# Fitting an antibody to a helix end and loop of a cellobiose PTS protein

A loop glutamate, surrounded by antibody tyrosines and arginines, marked this site on the B component of the cellobiose-specific PTS enzyme II from Bacillota. All structures and binding effects here were computed, not measured.

Target sequence: MNVLLACSAGMSTSLLVAKMKEAAAELGVEAEIWAVAQDKALVEIEKADVLLVGPQMRFMKKKYEAKGKEVGVPVEIIDAVAYGRVDGMAVMKRALELADK

Starting antibody Fv: VH: EVQLLESGGGLVQPGGSLRLSCAASGFTISRSVMSWVRQAPGKGLEWVSSIAISDKYKYYADSVKGRFTISRDNSKNTLYLQMNSLRAEDTAVYYCARLYSVYLSDDFQEPVWGQGTTVTVSS VL: QAVLTQPASLSASPGASASLTCTLRSGIRRRLRRVYWYQQKPGSPPQYLLRYKDDSDKQQGSGVPSRFSGSKDASANAGILLISGLQSEDEADYYCMIPHITSNVFGGGTKLTVL

Predicted structure:
Amino acid sequence: MNVLLACSAGMSTSLLVAKMKEAAAELGVEAEIWAVAQDKALVEIEKADVLLVGPQMRFMKKKYEAKGKEVGVPVEIIDAVAYGRVDGMAVMKRALELADK
Amino acid sequence: EVQLLESGGGLVQPGGSLRLSCAASGFTISRSVMSWVRQAPGKGLEWVSSIAISDKYKYYADSVKGRFTISRDNSKNTLYLQMNSLRAEDTAVYYCARLYSVYLSDDFQEPVWGQGTTVTVSS
Amino acid sequence: QAVLTQPASLSASPGASASLTCTLRSGIRRRLRRVYWYQQKPGSPPQYLLRYKDDSDKQQGSGVPSRFSGSKDASANAGILLISGLQSEDEADYYCMIPHITSNVFGGGTKLTVL
Repeated sequence: MNVLLACSAGMSTSLLVAKMKEAAAELGVEAEIWAVAQDKALVEIEKADVLLVGPQMRFMKKKYEAKGKEVGVPVEIIDAVAYGRVDGMAVMKRALELADK
Repeated sequence: EVQLLESGGGLVQPGGSLRLSCAASGFTISRSVMSWVRQAPGKGLEWVSSIAISDKYKYYADSVKGRFTISRDNSKNTLYLQMNSLRAEDTAVYYCARLYSVYLSDDFQEPVWGQGTTVTVSS
Repeated sequence: QAVLTQPASLSASPGASASLTCTLRSGIRRRLRRVYWYQQKPGSPPQYLLRYKDDSDKQQGSGVPSRFSGSKDASANAGILLISGLQSEDEADYYCMIPHITSNVFGGGTKLTVL
């Protein structure tokens, strides 16, 4: 399973990805998880099963959703509380729910 | 070197119970996703259940949910399948397996299968 | 609900090649990613052959001959197991599998006959 994050650059994004990798292992999920900058997500989404969007990038939601519809990839804004707490398990579980739909 | 050995199969009446065991050697099951897969006579492989690296996360096929319970004892390096309310359609060879790797160690852990244990459910 | 479809049987001559397909069908637009392949001979447990996602993300099982290889037909949403230089010992059942938390999915299997 491939989970792409479109987030602003920063240490909290790197930590969230690390926490999600730990959560995936605990959950028993074979996953690749990575983050890219705003415009790179439109290209990288083709490699993903799910695109998760950082709360600070909500203004891109429509553009990412349009691309996701074109390539068959669900897109969702990460819950702001989970993002702020760096809750890798909550974010990873939501990614799994989205991938199943 | 890496081995899985199942036991606990046998003949049981419908509605009965069995507990299957799978002894692992050559690797530590606490660091692996472990699975049970069954094969009815003359049929294909059917995934039954998995337990993640965390024991909090256990998964079941719809056909066995509520009747079967996966567990493990990490101190004995042994995987279990408790089978209750057995039905004729549960008749199969049951394999213990590591089907894929999820641990982020430096090394890929190849899939490995046990030899299987036979469960027969008949009146 | 993910479903992996494999042809029930395939025949090929010794020394020829066999191309075994594994097609993902689902109620959603899910794409086939990494596929695991297993071989099962009569009376024996399955054995791991290889996994394949793409040419940069693949792994050959220990002791599995290089004449076994994986590939993908993205337009058909299908994984492919290619067996070249067929030998009589390759006669077996072949299963594909995708790992998924809620339903690790096996294909129905292909019986390969080498004639």

Numbering is sequential along each chain. Antibody residues are labelled heavy or light, and all others belong to the target. Each round began from the template, the best design so far.

## CDR-H2 and the helix end

Round 1 made heavy Ile53→Leu, where isoleucine rested against target Ala25. The edit was predicted to be beneficial and entered the template. Leucine touched the same alanine, while light Arg51 lost its salt bridge to Glu30, so the contacts did not explain the gain.

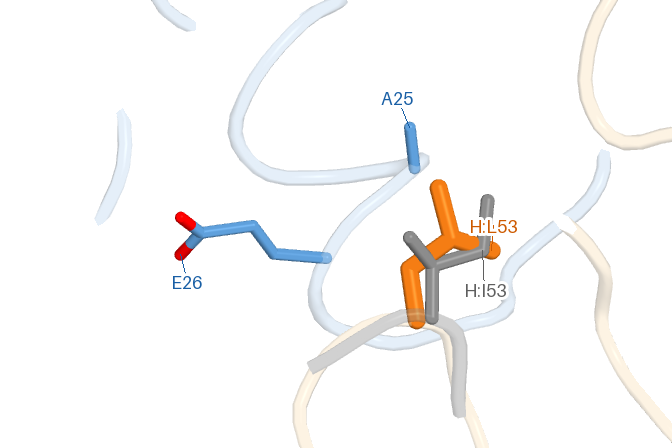
Heavy Ile53→Leu beside target Ala25 and Glu26, with the old side chain gray, the new one orange and target residues blue. Each close-up shows one of several predicted models, with close polar atoms joined by dashes; the discussion ignores those that don't recur across predictions.

In round 2, heavy Tyr57→Phe altered a residue that lay against Glu26, Leu27 and Lys93 and hydrogen-bonded to that lysine. This was predicted to be deleterious, and tyrosine stayed. Phenylalanine reached Met89 but lost Lys93, suggesting that the hydroxyl was useful, although some CDR-L1 contacts also disappeared.

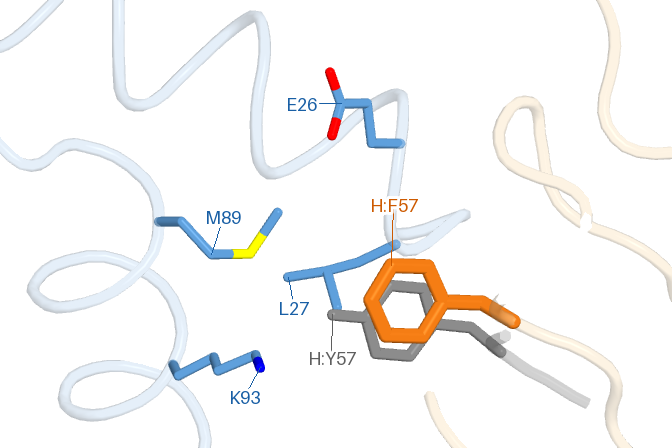
Heavy Tyr57→Phe with target Glu26, Leu27, Met89 and Lys93.

## CDR-L3 and CDR-H2 around the target loop

Round 3 tried light Pro99→Thr, where proline leaned on the loop glutamate, Glu30. Predicted to be beneficial, it was carried forward. Threonine kept the contact and added a hydrogen bond to Glu30, probably helping because it offered a donor that proline lacks.

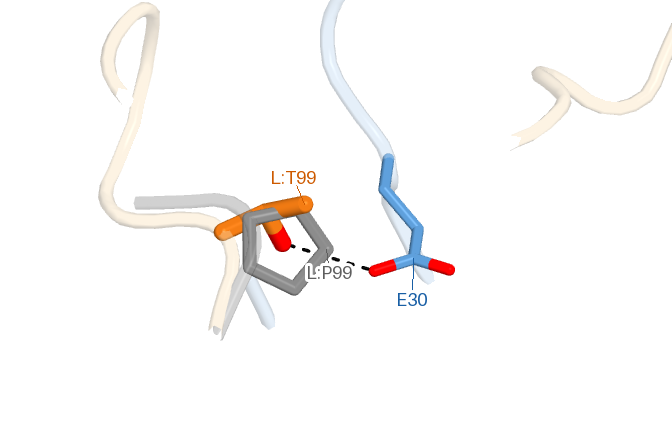
Light Pro99→Thr beside target Glu30.

Round 4 combined heavy Ala52→Gly / heavy Ser54→Asn / light Ile101→Leu. The alanine had touched Leu27, the serine Glu26, and the isoleucine Leu96, Ala99 and Asp100. The set was predicted to be beneficial and joined the template.

Heavy Asn54 hydrogen-bonded to Glu26 through both backbone and side chain, and heavy Leu53 gained backbone hydrogen bonds with Ala25 and Glu26. Light Leu101 kept its predecessor's partners. Glycine only grazed the target and may have let CDR-H2 settle closer, but no edit could be credited alone.

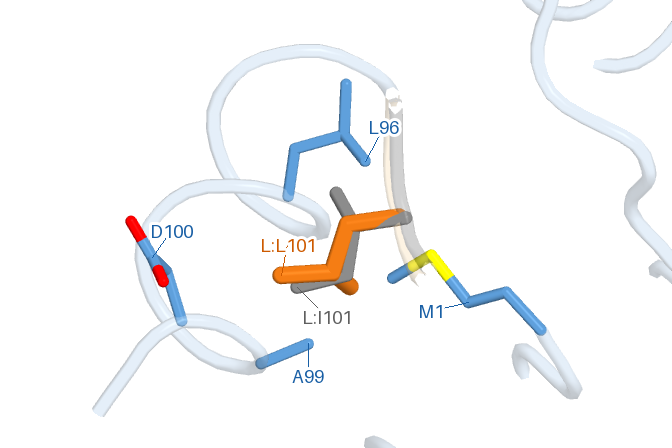
Light Ile101→Leu among target Met1, Leu96, Ala99 and Asp100.

## The CDR-L1 and CDR-H3 flanks

Light Arg33→Asn, in round 5, replaced an arginine that formed a salt bridge with Asp49 and hydrogen bonds to the Lys47 and Ala48 backbone. The effect was predicted to be neutral, leaving the template unchanged. Asparagine found no lasting partner, and light Arg30 and light Lys53 lost bonds to Ala99 and Glu32, respectively. Such polar contacts may barely repay the cost of displacing water.

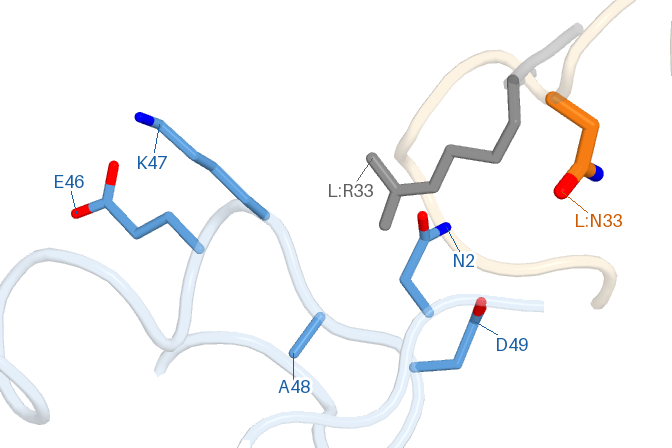
Light Arg33→Asn near target Lys47, Ala48 and Asp49.

Round 6 brought heavy Tyr103→Thr, where tyrosine lay against Lys21. It too was predicted to be neutral and was not kept. Threonine made no persistent contact, while heavy Val102 and light Arg51 picked up Glu30. Either the lysine contact mattered little or these gains offset its loss.

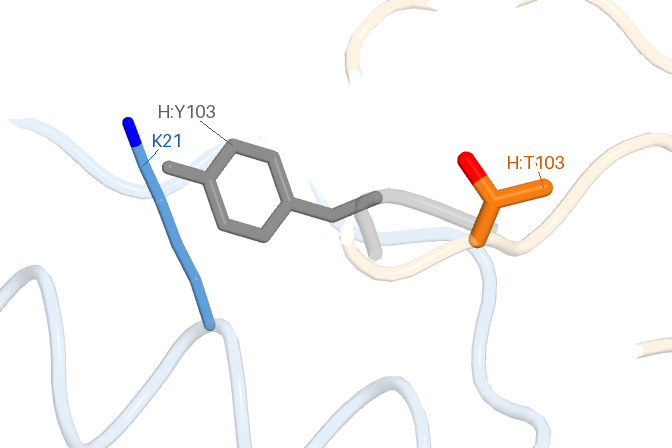
Heavy Tyr103→Thr beside target Lys21.

## The turn around Gly28 and the C-terminal helix

Round 7 made heavy Gly52→Tyr, where glycine skimmed the stretch from Ala25 to Gly28. This was predicted to be strongly deleterious, so glycine remained. Tyrosine reached Val29, but the antibody shifted, and heavy Leu53 and heavy Asn54 lost their backbone hydrogen bonds to the helix end. The ring probably had no room in the original arrangement.

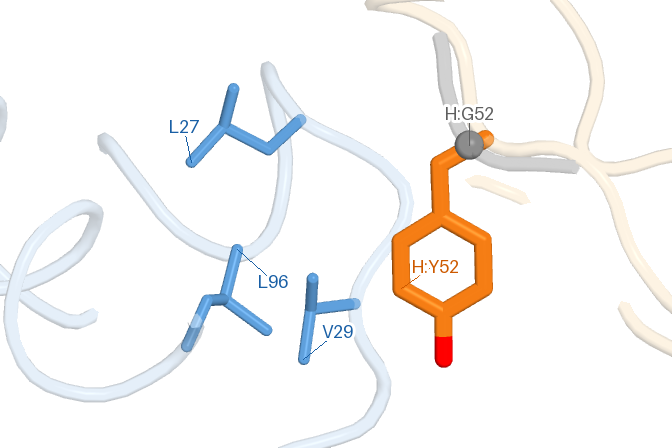
Heavy Gly52→Tyr with target Leu27, Val29 and Leu96, the old binder laid onto the new pose.

Round 8 joined heavy Asn54→Asp / heavy Tyr100→Phe / light Ile28→Phe. The asparagine had bonded to Glu26, the tyrosine had touched Glu30 and bonded to the Gly28 backbone, and the isoleucine had brushed Ala99 and Lys101. Together they were predicted to be neutral, and none was adopted.

Aspartate retained the backbone bond but put negative charge near Glu26. Heavy Phe100 kept only the Glu30 contact, and light Phe28 had no stable partner. A regained salt bridge from light Arg51 to Glu30 may have compensated.

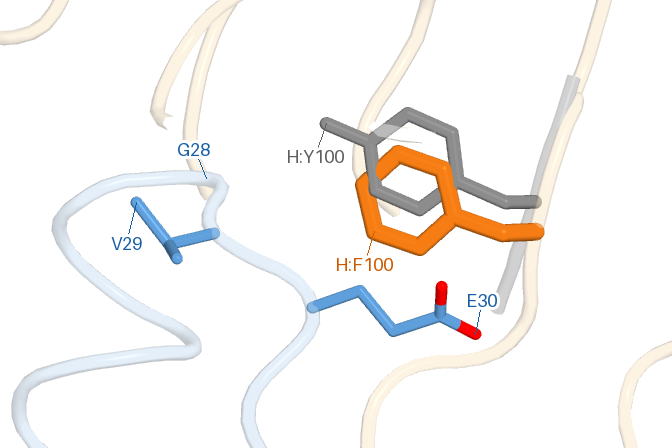
Heavy Tyr100→Phe beside target Gly28, Val29 and Glu30.

In round 9 came heavy Gly52→Ala / heavy Leu53→Ile / light Leu101→Arg. The glycine had skimmed the turn, heavy Leu53 had backbone bonds with Ala25 and Glu26, and light Leu101 had nestled against Leu96, Ala99 and Asp100. The combination, predicted to be deleterious, was dropped.

Alanine touched Leu27, but isoleucine lacked those backbone bonds. Arginine gained a salt bridge to Asp100 and a bond to the Ala99 backbone while giving up Leu96. A looser CDR-H2, lost hydrophobic contact or both could have been responsible.

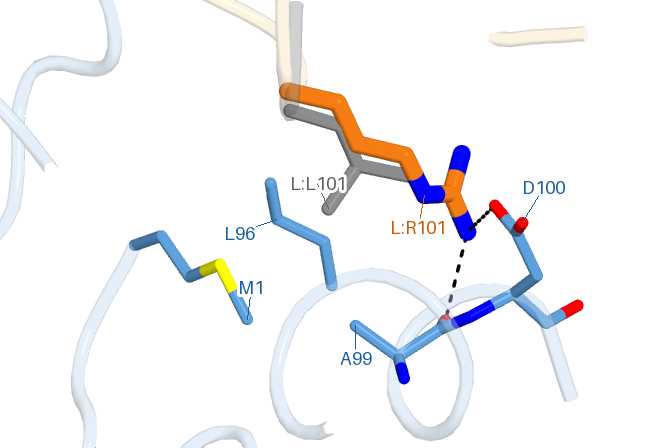
Light Leu101→Arg among target Met1, Leu96, Ala99 and Asp100.

## The light chain facing Asp49 and Glu30

Round 10 reversed a charge with light Arg33→Glu, at the arginine that engaged Lys47, Ala48 and Asp49. The swap was predicted to be neutral, and the template stood. Glutamate hydrogen-bonded to Asn2 instead. As with asparagine in round 5, the Asp49 salt bridge appeared dispensable.

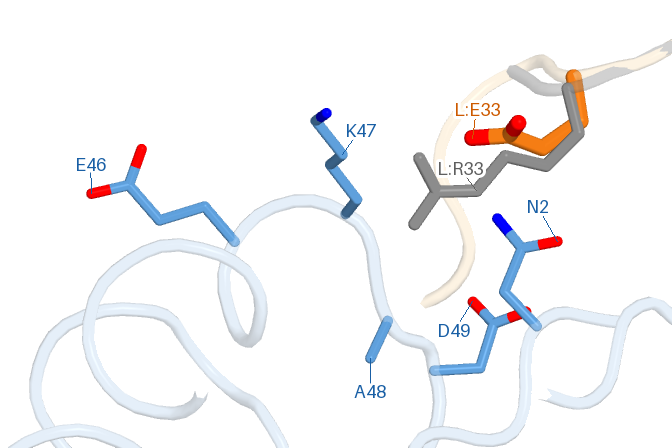
Light Arg33→Glu near target Asn2, Lys47, Ala48 and Asp49.

Round 11 made light Arg33→Tyr / light Tyr36→Arg / light Thr99→Arg. Besides that same partner of Asp49, it replaced a tyrosine and a threonine that each touched and hydrogen-bonded to Glu30. The trio was predicted to be strongly deleterious and was discarded.

Light Tyr33 had no consistent contact, light Arg36 formed a salt bridge with Glu30, and light Arg99 bonded to the Gly28 backbone. The antibody moved, and light Leu101 lost Leu96. Since light position 33 had tolerated other edits, crowding by the new arginines seemed the likelier cause, though neither was tested alone.

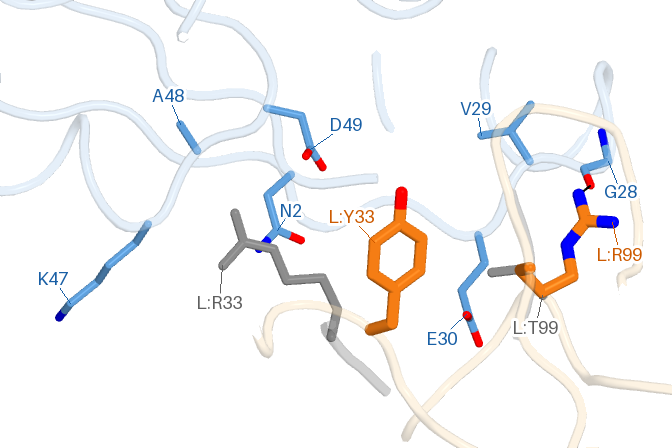
Light Arg33→Tyr / light Thr99→Arg with target Asn2, Gly28 to Glu30, and Lys47 to Asp49.

Round 12 tested light Thr99→Glu, again replacing the threonine bonded to Glu30. Threonine stayed, as the edit was predicted to be deleterious. Glutamate touched Val29 and bonded to the Glu30 backbone, but it brought like charges together, and repulsion plausibly outweighed those contacts.

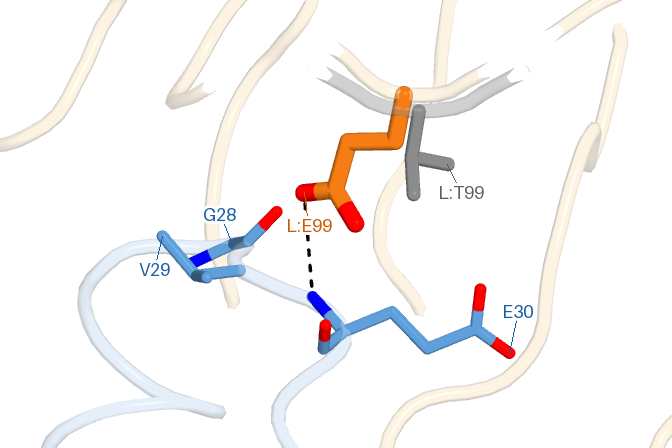
Light Thr99→Glu beside target Gly28, Val29 and Glu30.

## The CDR-L1 rim

Round 13 isolated light Ile28→Phe, where isoleucine brushed Ala99 and Lys101. It was predicted to be neutral and was set aside. Phenylalanine merely grazed Gly72, so both side chains were probably too peripheral to matter.

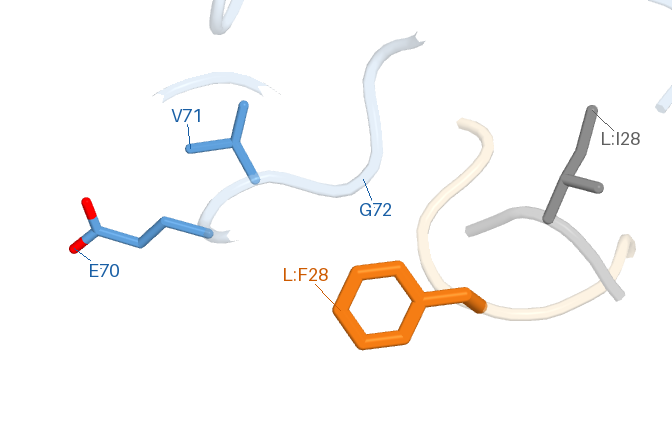
Light Ile28→Phe near target Glu70, Val71 and Gly72, the old binder laid onto the new pose.

With light Arg31→Ser, round 14 shortened a residue in faint contact with Glu46. The change was predicted to be neutral, and arginine was retained. Serine held no contact, and neighbouring arginines lost bonds to the Ala99 and Ala48 backbone, again suggesting a tolerant rim.

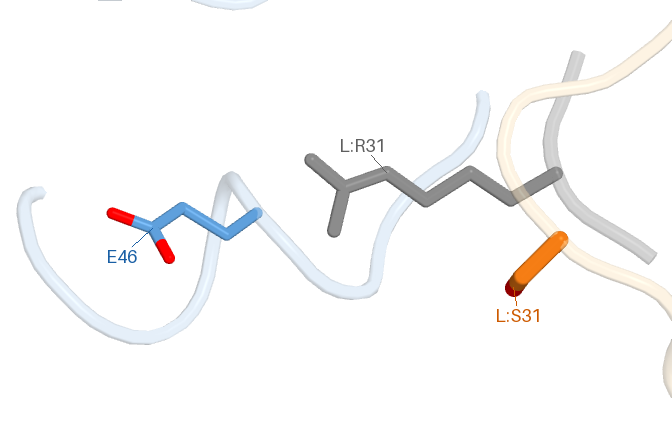
Light Arg31→Ser near target Glu46.

## CDR-H2 beside Glu26

Round 15 made heavy Asn54→Asp alone, where asparagine bonded to Glu26 through backbone and side chain. Predicted to be neutral, it left the template as it was. Aspartate kept the backbone bond despite the nearby like charge, while heavy Leu53 lost its bond to Ala25. Backbone pairing with Glu26 seemed to matter more than the side-chain bond.

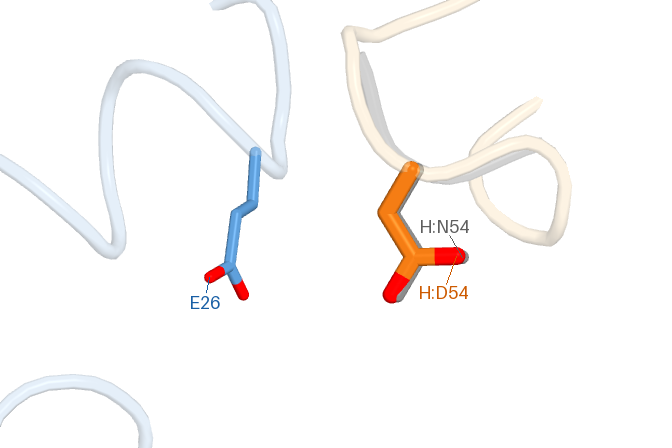
Heavy Asn54→Asp beside target Glu26.

## The whole interface

The best design was the template from round 4, predicted to be far better than the start. It carried heavy Ala52→Gly / heavy Ile53→Leu / heavy Ser54→Asn / light Pro99→Thr / light Ile101→Leu.

Final sequence: VH: EVQLLESGGGLVQPGGSLRLSCAASGFTISRSVMSWVRQAPGKGLEWVSSIGLNDKYKYYADSVKGRFTISRDNSKNTLYLQMNSLRAEDTAVYYCARLYSVYLSDDFQEPVWGQGTTVTVSS VL: QAVLTQPASLSASPGASASLTCTLRSGIRRRLRRVYWYQQKPGSPPQYLLRYKDDSDKQQGSGVPSRFSGSKDASANAGILLISGLQSEDEADYYCMITHLTSNVFGGGTKLTVL

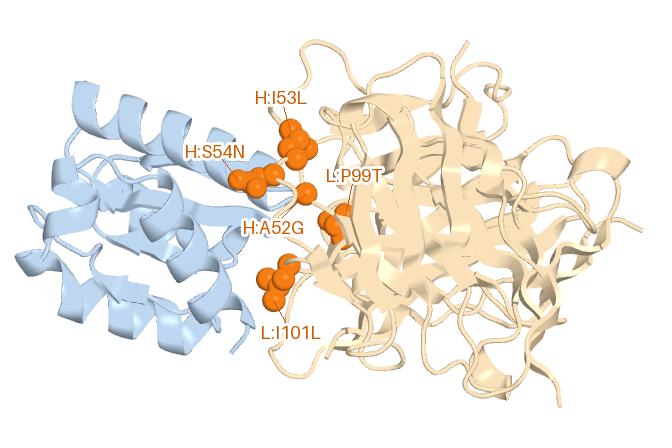
The final complex, with the target pale blue, the binder pale orange and side chains that differ from the start as orange spheres.

The predictions favored a CDR-H2 backbone paired with the helix end at Ala25 and Glu26. That went with glycine at heavy 52, leucine at heavy 53, asparagine or aspartate at heavy 54, and a tyrosine at heavy 57 reaching Lys93. At Glu30 they favored a small, uncharged hydrogen-bond donor at light 99. Light Tyr36 beside it and a hydrophobic light 101 against Leu96 also looked suitable, though these were only changed in combinations.

Light 28, 31 and 33 and heavy 103 appeared more forgiving. The predictions argued against bulk at heavy 52, removing the hydroxyl at heavy 57, an acid at light 99 and, less certainly, crowding Glu30 with extra arginines.